# A Minibinder at the Tryptophan Site of Death on Curing Protein

A tryptophan stands out on one face of the Death on curing protein from Streptosporangiales. It sits on a helix, with strands, loops and acidic side chains nearby. This face is the target of a 71-residue helical minibinder.

Target sequence: MTTILDIPPSDLAAALRRWARGTYTIEAATELLIRHRYWPARAEFRRLAIEYVTDTYDGEPLAVIGWQAAHTALNRGRLAYSSSEAAVLRLAVSLAESIPVNLGEAISELDTANLGRVCAAIRHAGGDRSAWPQSEGSTSRLADTEGR

Starting binder: MKLTLYDLLALLRLIFGNDKFYKRVASRVIRAYRRGEDAEEIYEEIKELVKKGMESGSEEEVYELIMEEFR

Predicted complex (target, then binder):
């Protein structure tokens, strides 16, 4: 049987979205982590916080984040992260479950790109699934070489 | 042969019409099951908590009891 650690990033993202579908706040928290990219890629996070379920009703795999477990793992120092990465996770946990976050402290750790992702997540949590930018807020790297 | 994860999730769907409540509880039940808790024990715990919450007549009370039990 394939382990959670062996699942390609795109397959994991699809499974995460499949589980989250139907509740805006859980969708938004899940999408935030997917677009941020850091947490679903971490072996420790997958093992500690994600359950992968293959024997589903329609045969499509589901991936289920244990938001409380993620919160606990973060607070106990079981995960490696920067302050920005921790802030993104704390915000996602708060969107998905009734777990408080100090908004000012979390936001102060975000760069412009991550702030954009968090703003999109908030709009999505409020009911706007189209809040996410098409390019995920990144500019083309090729454009950066244009003359500078 | 006995209870499976699917049976537990079907039970939760019968208890919770609110999708947010369902998903939050289901994620914790899935975690407990995947980490070795016995499905029959999980079922009995949920059944006890439903009985207790239904004394108040509230889906929300049942939800809060289960969320407290399954951290």
């Amino acid at each position: 049987m394939t382990t959670i650690l062996d699942i390609p990033p795109s397959d994991l993202a699809a499974a995460l979205r499949r589980w989250a579908r139907g509740t805006y706040t859980i969708e938004a928290a899940t999408e935030l982590l997917i677009r941020h990219r850091y947490w679903p890629a971490r072996a420790e996070f997958r093992r500690l916080a994600i359950e992968y379920v293959t024997d589903t009703y329609d045969g499509e795999p589901l991936a289920v984040i244990g938001w409380q477990a993620a919160h606990t793992a973060l607070n106990r120092g079981r995960l490696a992260y920067s302050s920005s990465e921790a802030a993104v996770l704390r915000l996602a946990v708060s969107l998905a479950e009734s777990i408080p976050v100090n908004l000012g402290e979390a936001i102060s750790e975000l760069d412009t790109a991550n702030l954009g992702r968090v703003c999109a997540a908030i709009r999505h949590a409020g009911g706007d699934r189209s809040a996410w930018p098409q390019s995920e807020g990144s500019t083309s790297r090729l454009a950066d070489t244009e003359g500078r | 042969m006995k209870l499976t994860l699917y049976d537990l999730l079907a039970l939760l769907r019968l208890i919770f019409g609110n999708d947010k409540f369902y998903k939050r509880v289901a994620s914790r039940v899935i975690r407990a099951y995947r980490r070795g808790e016995d499905a029959e024990e999980i079922y009995e715990e949920i059944k006890e908590l439903v009985k207790k919450g239904m004394e108040s007549g509230s889906e929300e009370e049942v939800y809060e009891l289960i969320m407290e039990e399954f951290r």

All structures and binding effects here are computed predictions, not laboratory measurements.

The binder's second helix lies across the target's Trp19 and reaches its Glu51 and Glu97, while the first helix meets target Val53 and Tyr57. Each mutant is made from, and compared with, the best design so far, called the parent. Mutations always refer to the binder.

## Helix 4 and the main binding face

Introducing Y63K lowers the binder's predicted affinity. Neither the tyrosine nor the lysine at this helix 4 position holds a lasting contact with the target, so the interface offers no explanation. The starting design remains the parent.

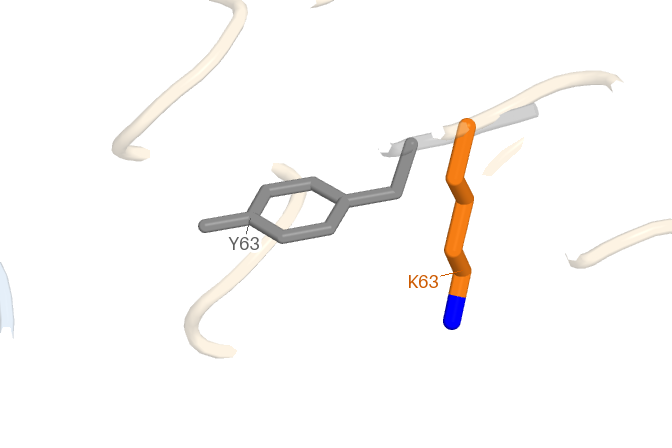
Y63K in close-up, with the old side chain gray and the new one orange; target residues, blue in other views, are too distant to appear. These views use one predicted model apiece and draw its polar contacts as dashes; the text follows the consensus of the predictions, so the two can differ.

With R34E, the predicted verdict is a large loss of binding. Binder Arg34, on helix 2, rests against target Glu51, whereas the mutant cannot be placed reliably on the target. Setting one negative charge beside another is a plausible cause.

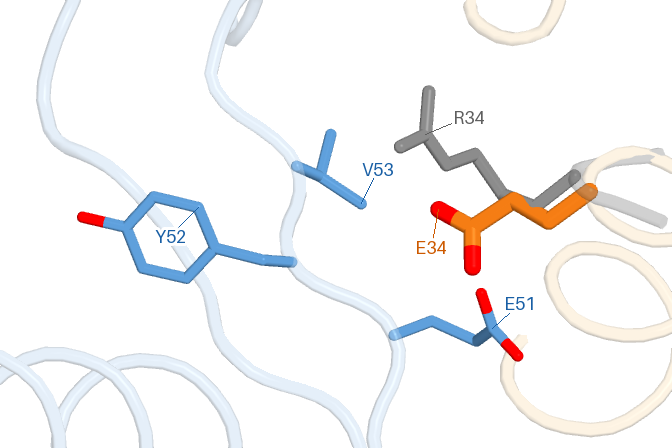
R34E overlaid on the parent's pose, beside target Glu51, Tyr52 and Val53.

The Y6P+K20V+R24Q mutant is predicted to bind more tightly than the parent. On helix 1, binder Tyr6 touches only target Tyr57, while proline also fits against Asp55 and Thr56 in the same loop. On helix 2, Val20 keeps the lysine's contact with target Thr23. Binder Gln24 still meets target Glu97 and hydrogen-bonds to the Ala96 backbone, but lacks the arginine's bond to Ser98.

Elsewhere, binder Ile30 shifts from target Glu51 to Val64, and binder Tyr33 gains a hydrogen bond to target Asp55. The broader loop contact may help, though no single mutation can take the credit. This mutant becomes the parent.

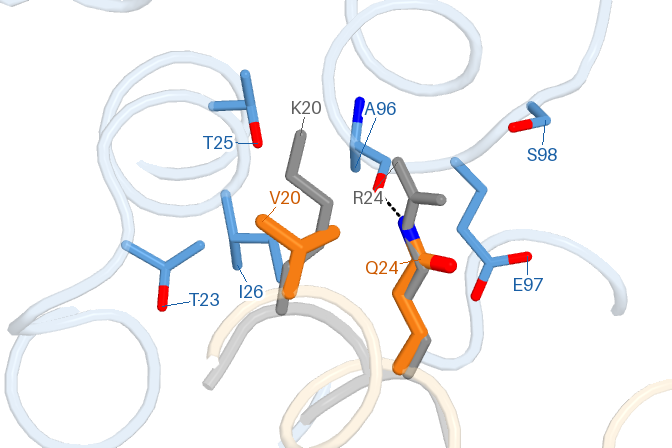
R24Q and K20V with target Thr23, Ala96, Glu97 and Ser98.

## Along helix 2

Upon A26E+R28F+R34A, the complex is expected to form far less readily. In the parent, binder Ala26 sits against target Trp19, and binder Arg28 forms a salt bridge with target Glu97. Binder Arg34 lies along target Glu51 and Val53, bonding to the Tyr52 backbone. The mutant has no dependable binding geometry, perhaps because it removes positive charges facing glutamates while pushing an acid against the tryptophan.

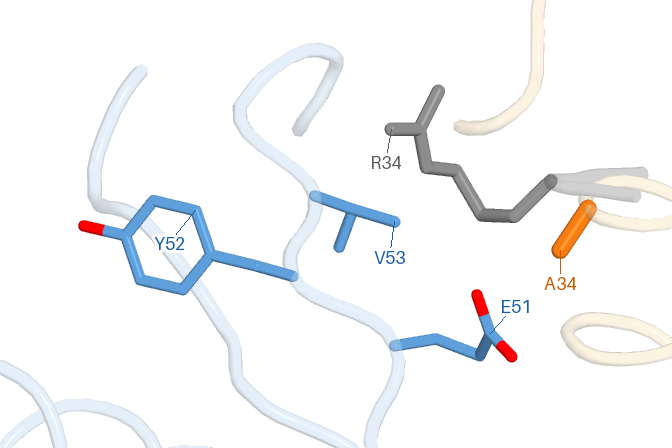
R34A overlaid on the parent's pose, near target Glu51, Tyr52 and Val53.

Assessed for binding, K23F is computed to be far weaker than the parent. Binder Lys23 lies against target Trp19 and Ile26 and hydrogen-bonds to the backbone of Trp19 and Arg21. No convincing complex emerges with phenylalanine, possibly because its ring offers a nonpolar surface but cannot donate those bonds.

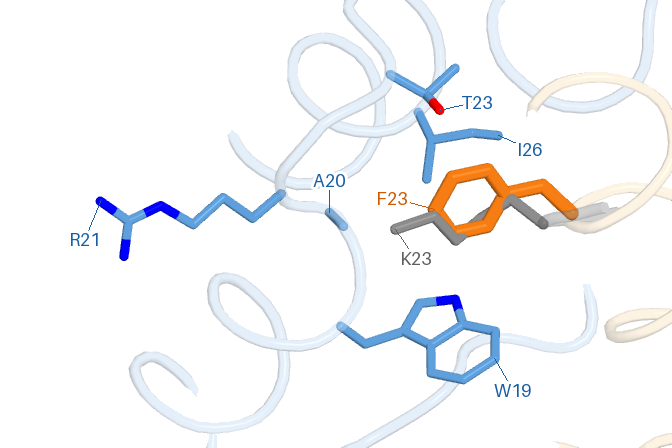
K23F among target Trp19, Ala20, Arg21, Thr23 and Ile26.

Next comes L5Y+R28K+R34K, and modelled binding drops sharply. Binder Tyr5 touches target Val53 as the leucine does, and binder Lys28 keeps the bridge to target Glu97. However, binder Lys34 lacks the bond to the target's Tyr52 backbone, and binder Pro6 and Tyr33 both let go of target Asp55. These losses may contribute, but their source is unclear.

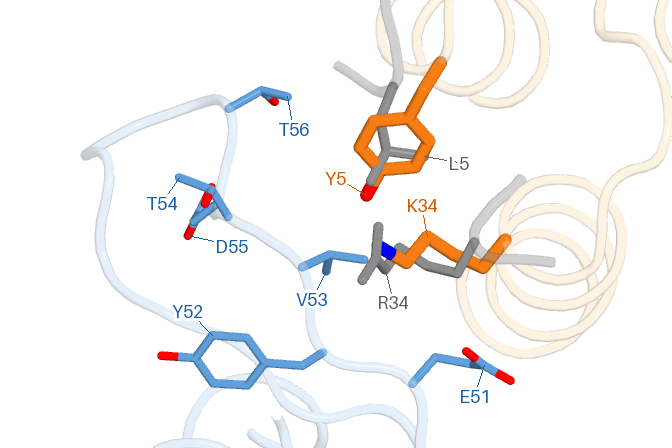
R34K and L5Y along the target stretch from Glu51 to Thr56.

Introducing R34K alone leaves predicted affinity about the same. This time the lysine reproduces the arginine's contacts with target Glu51, Tyr52 and Val53, though binder Tyr33 loses its bond to target Asp55. Either positive side chain seems to serve, so the previous drop probably involves L5Y, R28K or the combination. The parent keeps Arg34.

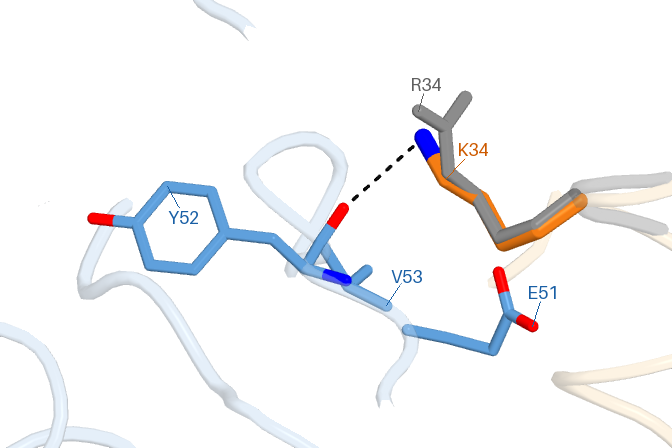
R34K beside target Glu51, Tyr52 and Val53.

If S27M is introduced, the prediction is little change in binding. Binder Ser27 only grazes target Trp19, Val64, Ile65 and Glu97, while methionine settles against Glu51, Val64 and Gly66. Binder Tyr22 gains contact with target Trp19, but binder Ile30 loses it, and the binder's Arg28 salt bridge breaks. Such gains and losses may cancel, and the serine stays.

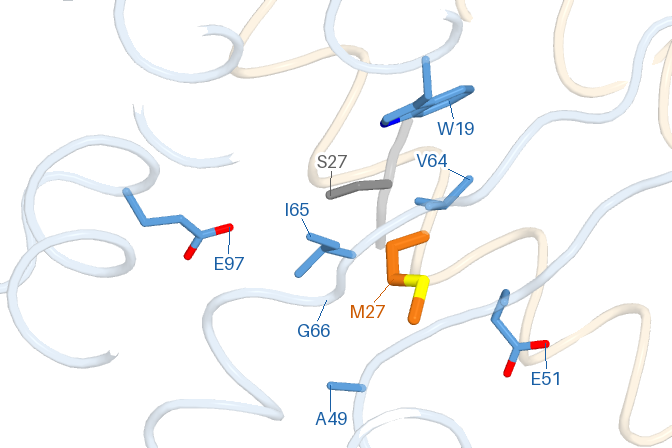
S27M with target Trp19, Glu51, Val64 and Gly66.

The S27N mutant is predicted to bind far more loosely than the parent. The serine's light contacts give way to a complex too uncertain to interpret. Size alone is an unlikely reason, since methionine is tolerated. Perhaps asparagine's amide finds no suitable hydrogen-bond partners in this partly nonpolar spot.

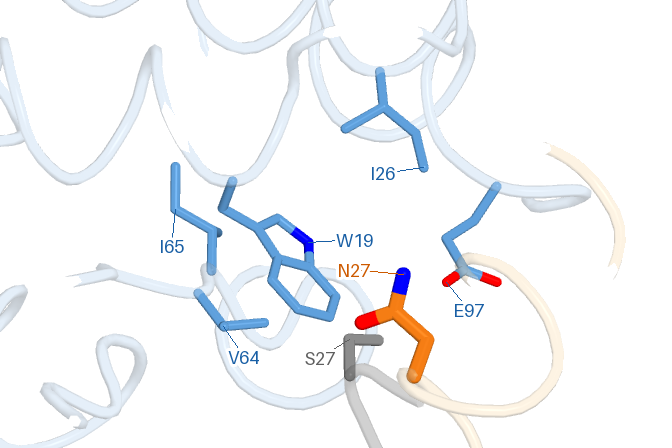
S27N near target Trp19, Val64, Ile65 and Glu97.

## The Ser98 loop and the middle of the site

Upon M67R, the modelled complex forms more readily. Binder Met67, on helix 4, just brushes target Glu97, whereas arginine hydrogen-bonds to the target's Ser98 backbone. A long, positive hydrogen-bond donor plausibly suits a loop that carries a glutamate.

Among other shifts, binder Asp7 gains a bond to target Tyr57, and binder Lys23 trades its bond to the target's Trp19 backbone for one to Thr23. M67R is carried forward in the new parent.

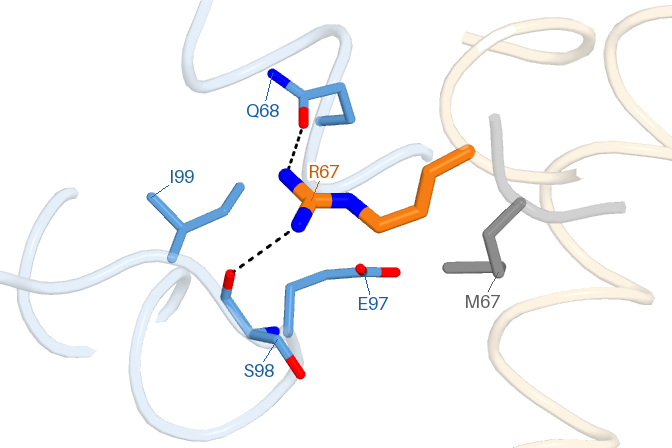
M67R beside target Gln68, Glu97, Ser98 and Ile99.

Introducing S27T+R31M+E60Q lowers predicted affinity. The parent's Arg31 forms a salt bridge with target Glu51 and bonds to the Leu48 backbone. Methionine touches target Ala49, Glu51 and Gly66 but makes neither polar link, and binder Arg35 also loses its hold on target Glu51 and Arg47. Binder Thr27 adds a hydrogen bond to target Trp19, apparently too little to compensate. Binder position 60 has no stable target contact either way.

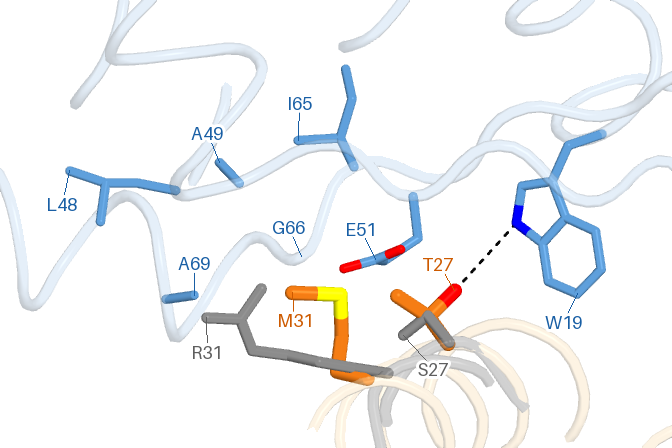
R31M and S27T with target Trp19, Leu48, Ala49, Glu51 and Gly66.

With S27T alone, the computed verdict is essentially no change. Threonine rests on target Val64, which serine only skims, while binder Arg35 loses its bond to the target's Arg47 backbone. The salt bridges to target Glu51 survive, hinting that their loss matters in the triple mutant. The parent is unchanged.

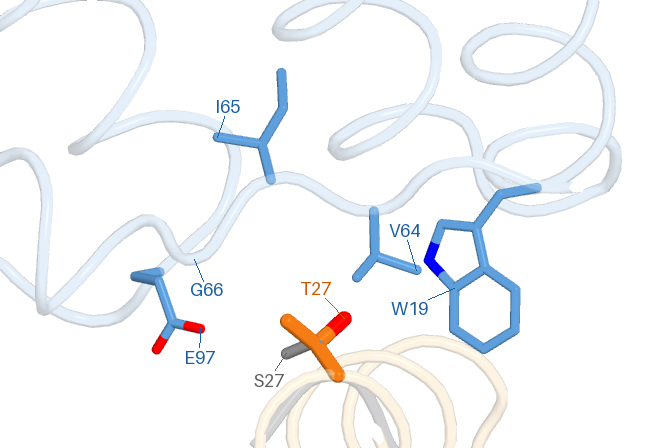
S27T near target Trp19, Val64, Ile65 and Gly66.

The M1H+A26G+R31M mutant is expected to bind much more weakly than the parent. Binder Met1 has no regular partner on the target, but Ala26 and Arg31 engage the target's Trp19 and Glu51, respectively. The mutant finds no reliable placement. Glycine removes the methyl group facing the tryptophan and tends to loosen helices, which may compound the loss of the arginine.

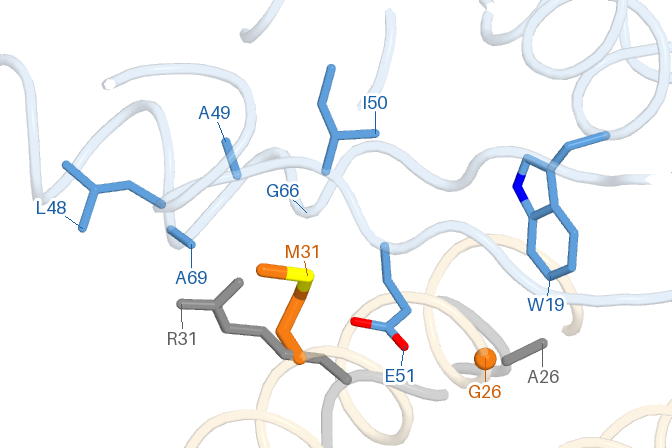
R31M and A26G with target Trp19, Leu48, Glu51 and Ala69.

## The outer helices and the Val53 edge

Upon E40K, the complex is predicted to form much less readily. Neither side chain at this helix 3 position keeps contact with the target. Even so, binder Ile30, Tyr63 and Arg71 lose their respective links to target Val64, Glu97 and Gln68. The charge reversal may act through the binder's own fold, but direct contacts do not explain it.

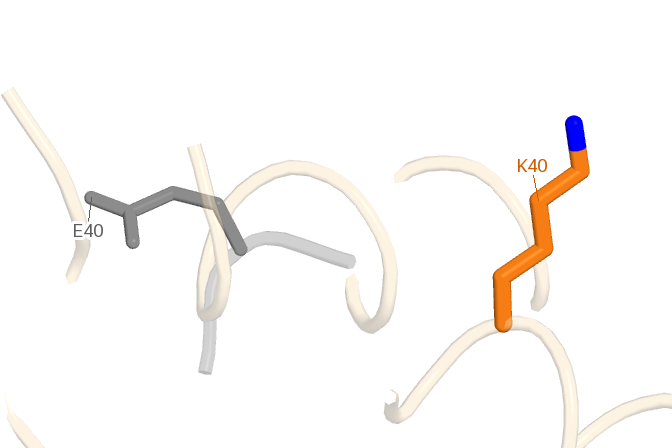
E40K with the parent overlaid on the mutant's pose and no target residue near enough to draw.

When L5W is assessed, its modelled binding is weaker than the parent's. Binder Leu5 touches only target Val53, while tryptophan also reaches Asp55 and Thr56 and hydrogen-bonds to Asp55. Next door, binder Pro6 loses its contacts with those same two residues and its backbone bond to target Tyr57. The large ring seems to gain at its neighbor's expense.

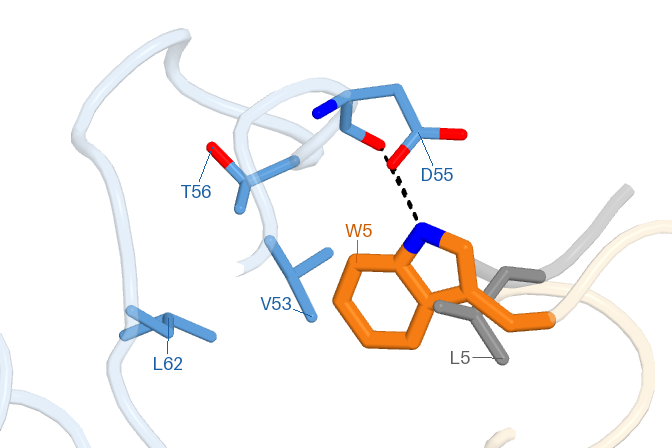
L5W beside target Val53, Asp55, Thr56 and Leu62.

Try L5Y+A26Y+I30Y, and predicted binding falls steeply. In the parent, binder Leu5 meets target Val53, and binder Ala26 and Ile30 both lie against target Trp19. No trustworthy arrangement appears with the tyrosines, which probably crowd a surface that fits smaller nonpolar groups. Their individual effects cannot be separated.

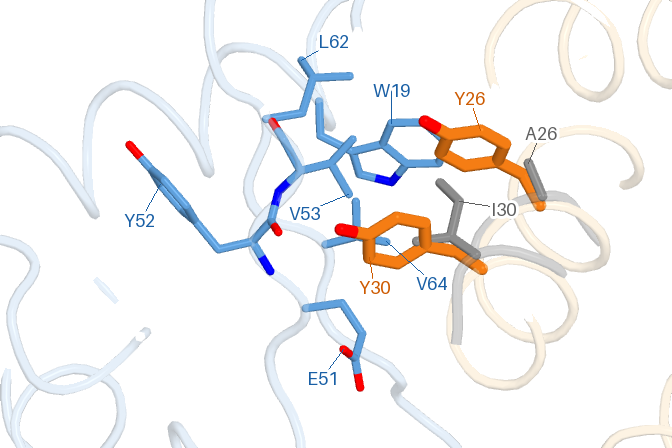
I30Y and A26Y overlaid on the parent's pose, with target Trp19, Glu51, Val53 and Val64.

Introducing E60Q keeps predicted affinity about level, and the parent stands. Neither residue at this helix 4 position engages the target consistently. Since S27T and E60Q are each neutral alone, R31M is the likeliest cause of the decline when all three are combined.

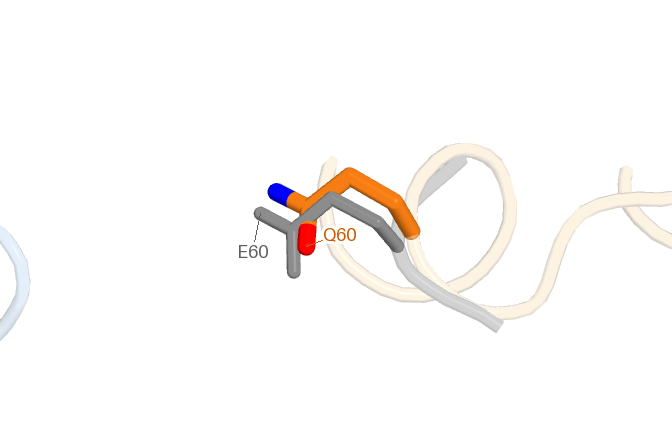
E60Q, with no target residue close enough to show.

## The whole interface

The best design overall carries Y6P+K20V+R24Q+M67R and is predicted to bind far better than the starting binder.

Final binder: MKLTLPDLLALLRLIFGNDVFYKQVASRVIRAYRRGEDAEEIYEEIKELVKKGMESGSEEEVYELIREEFR

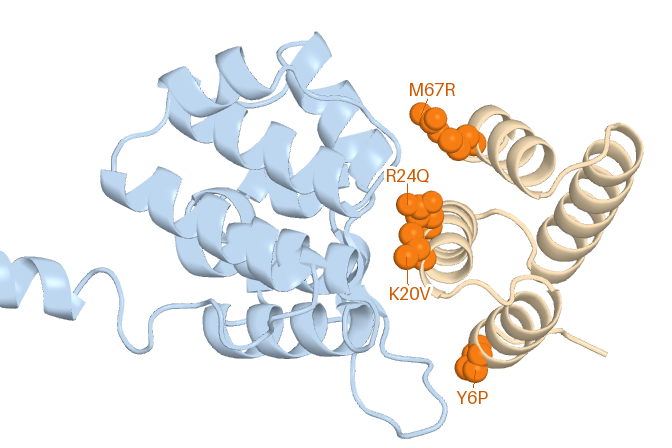
The final complex, with the target pale blue, the binder pale orange and the side chains that differ from the start as orange spheres.

The predictions favor a binder whose second helix covers the target's Trp19 with modest nonpolar side chains, here Ala26 and Ile30, and whose Lys23 both lies against that ring and bonds to nearby target backbone. Around this center they favor positive charge: binder Arg31, Arg34 and Arg35 face target Glu51, and binder Arg28 faces target Glu97. Lysine can stand in at binder position 34, and position 27 accepts serine, threonine or methionine.

At the edges, the favored binder has Pro6, Val20 and Gln24 as a set, leucine at position 5, and Arg67 reaching the target's Ser98 backbone. The predictions argue against aromatic rings at binder positions 5 and 23, asparagine at 27, an acid at 34, and probably large residues at 26 and 30 or methionine at 31. They also disfavor lysine at binder positions 40 and 63, a reminder that a mutation can matter even where no steady contact with the target is seen.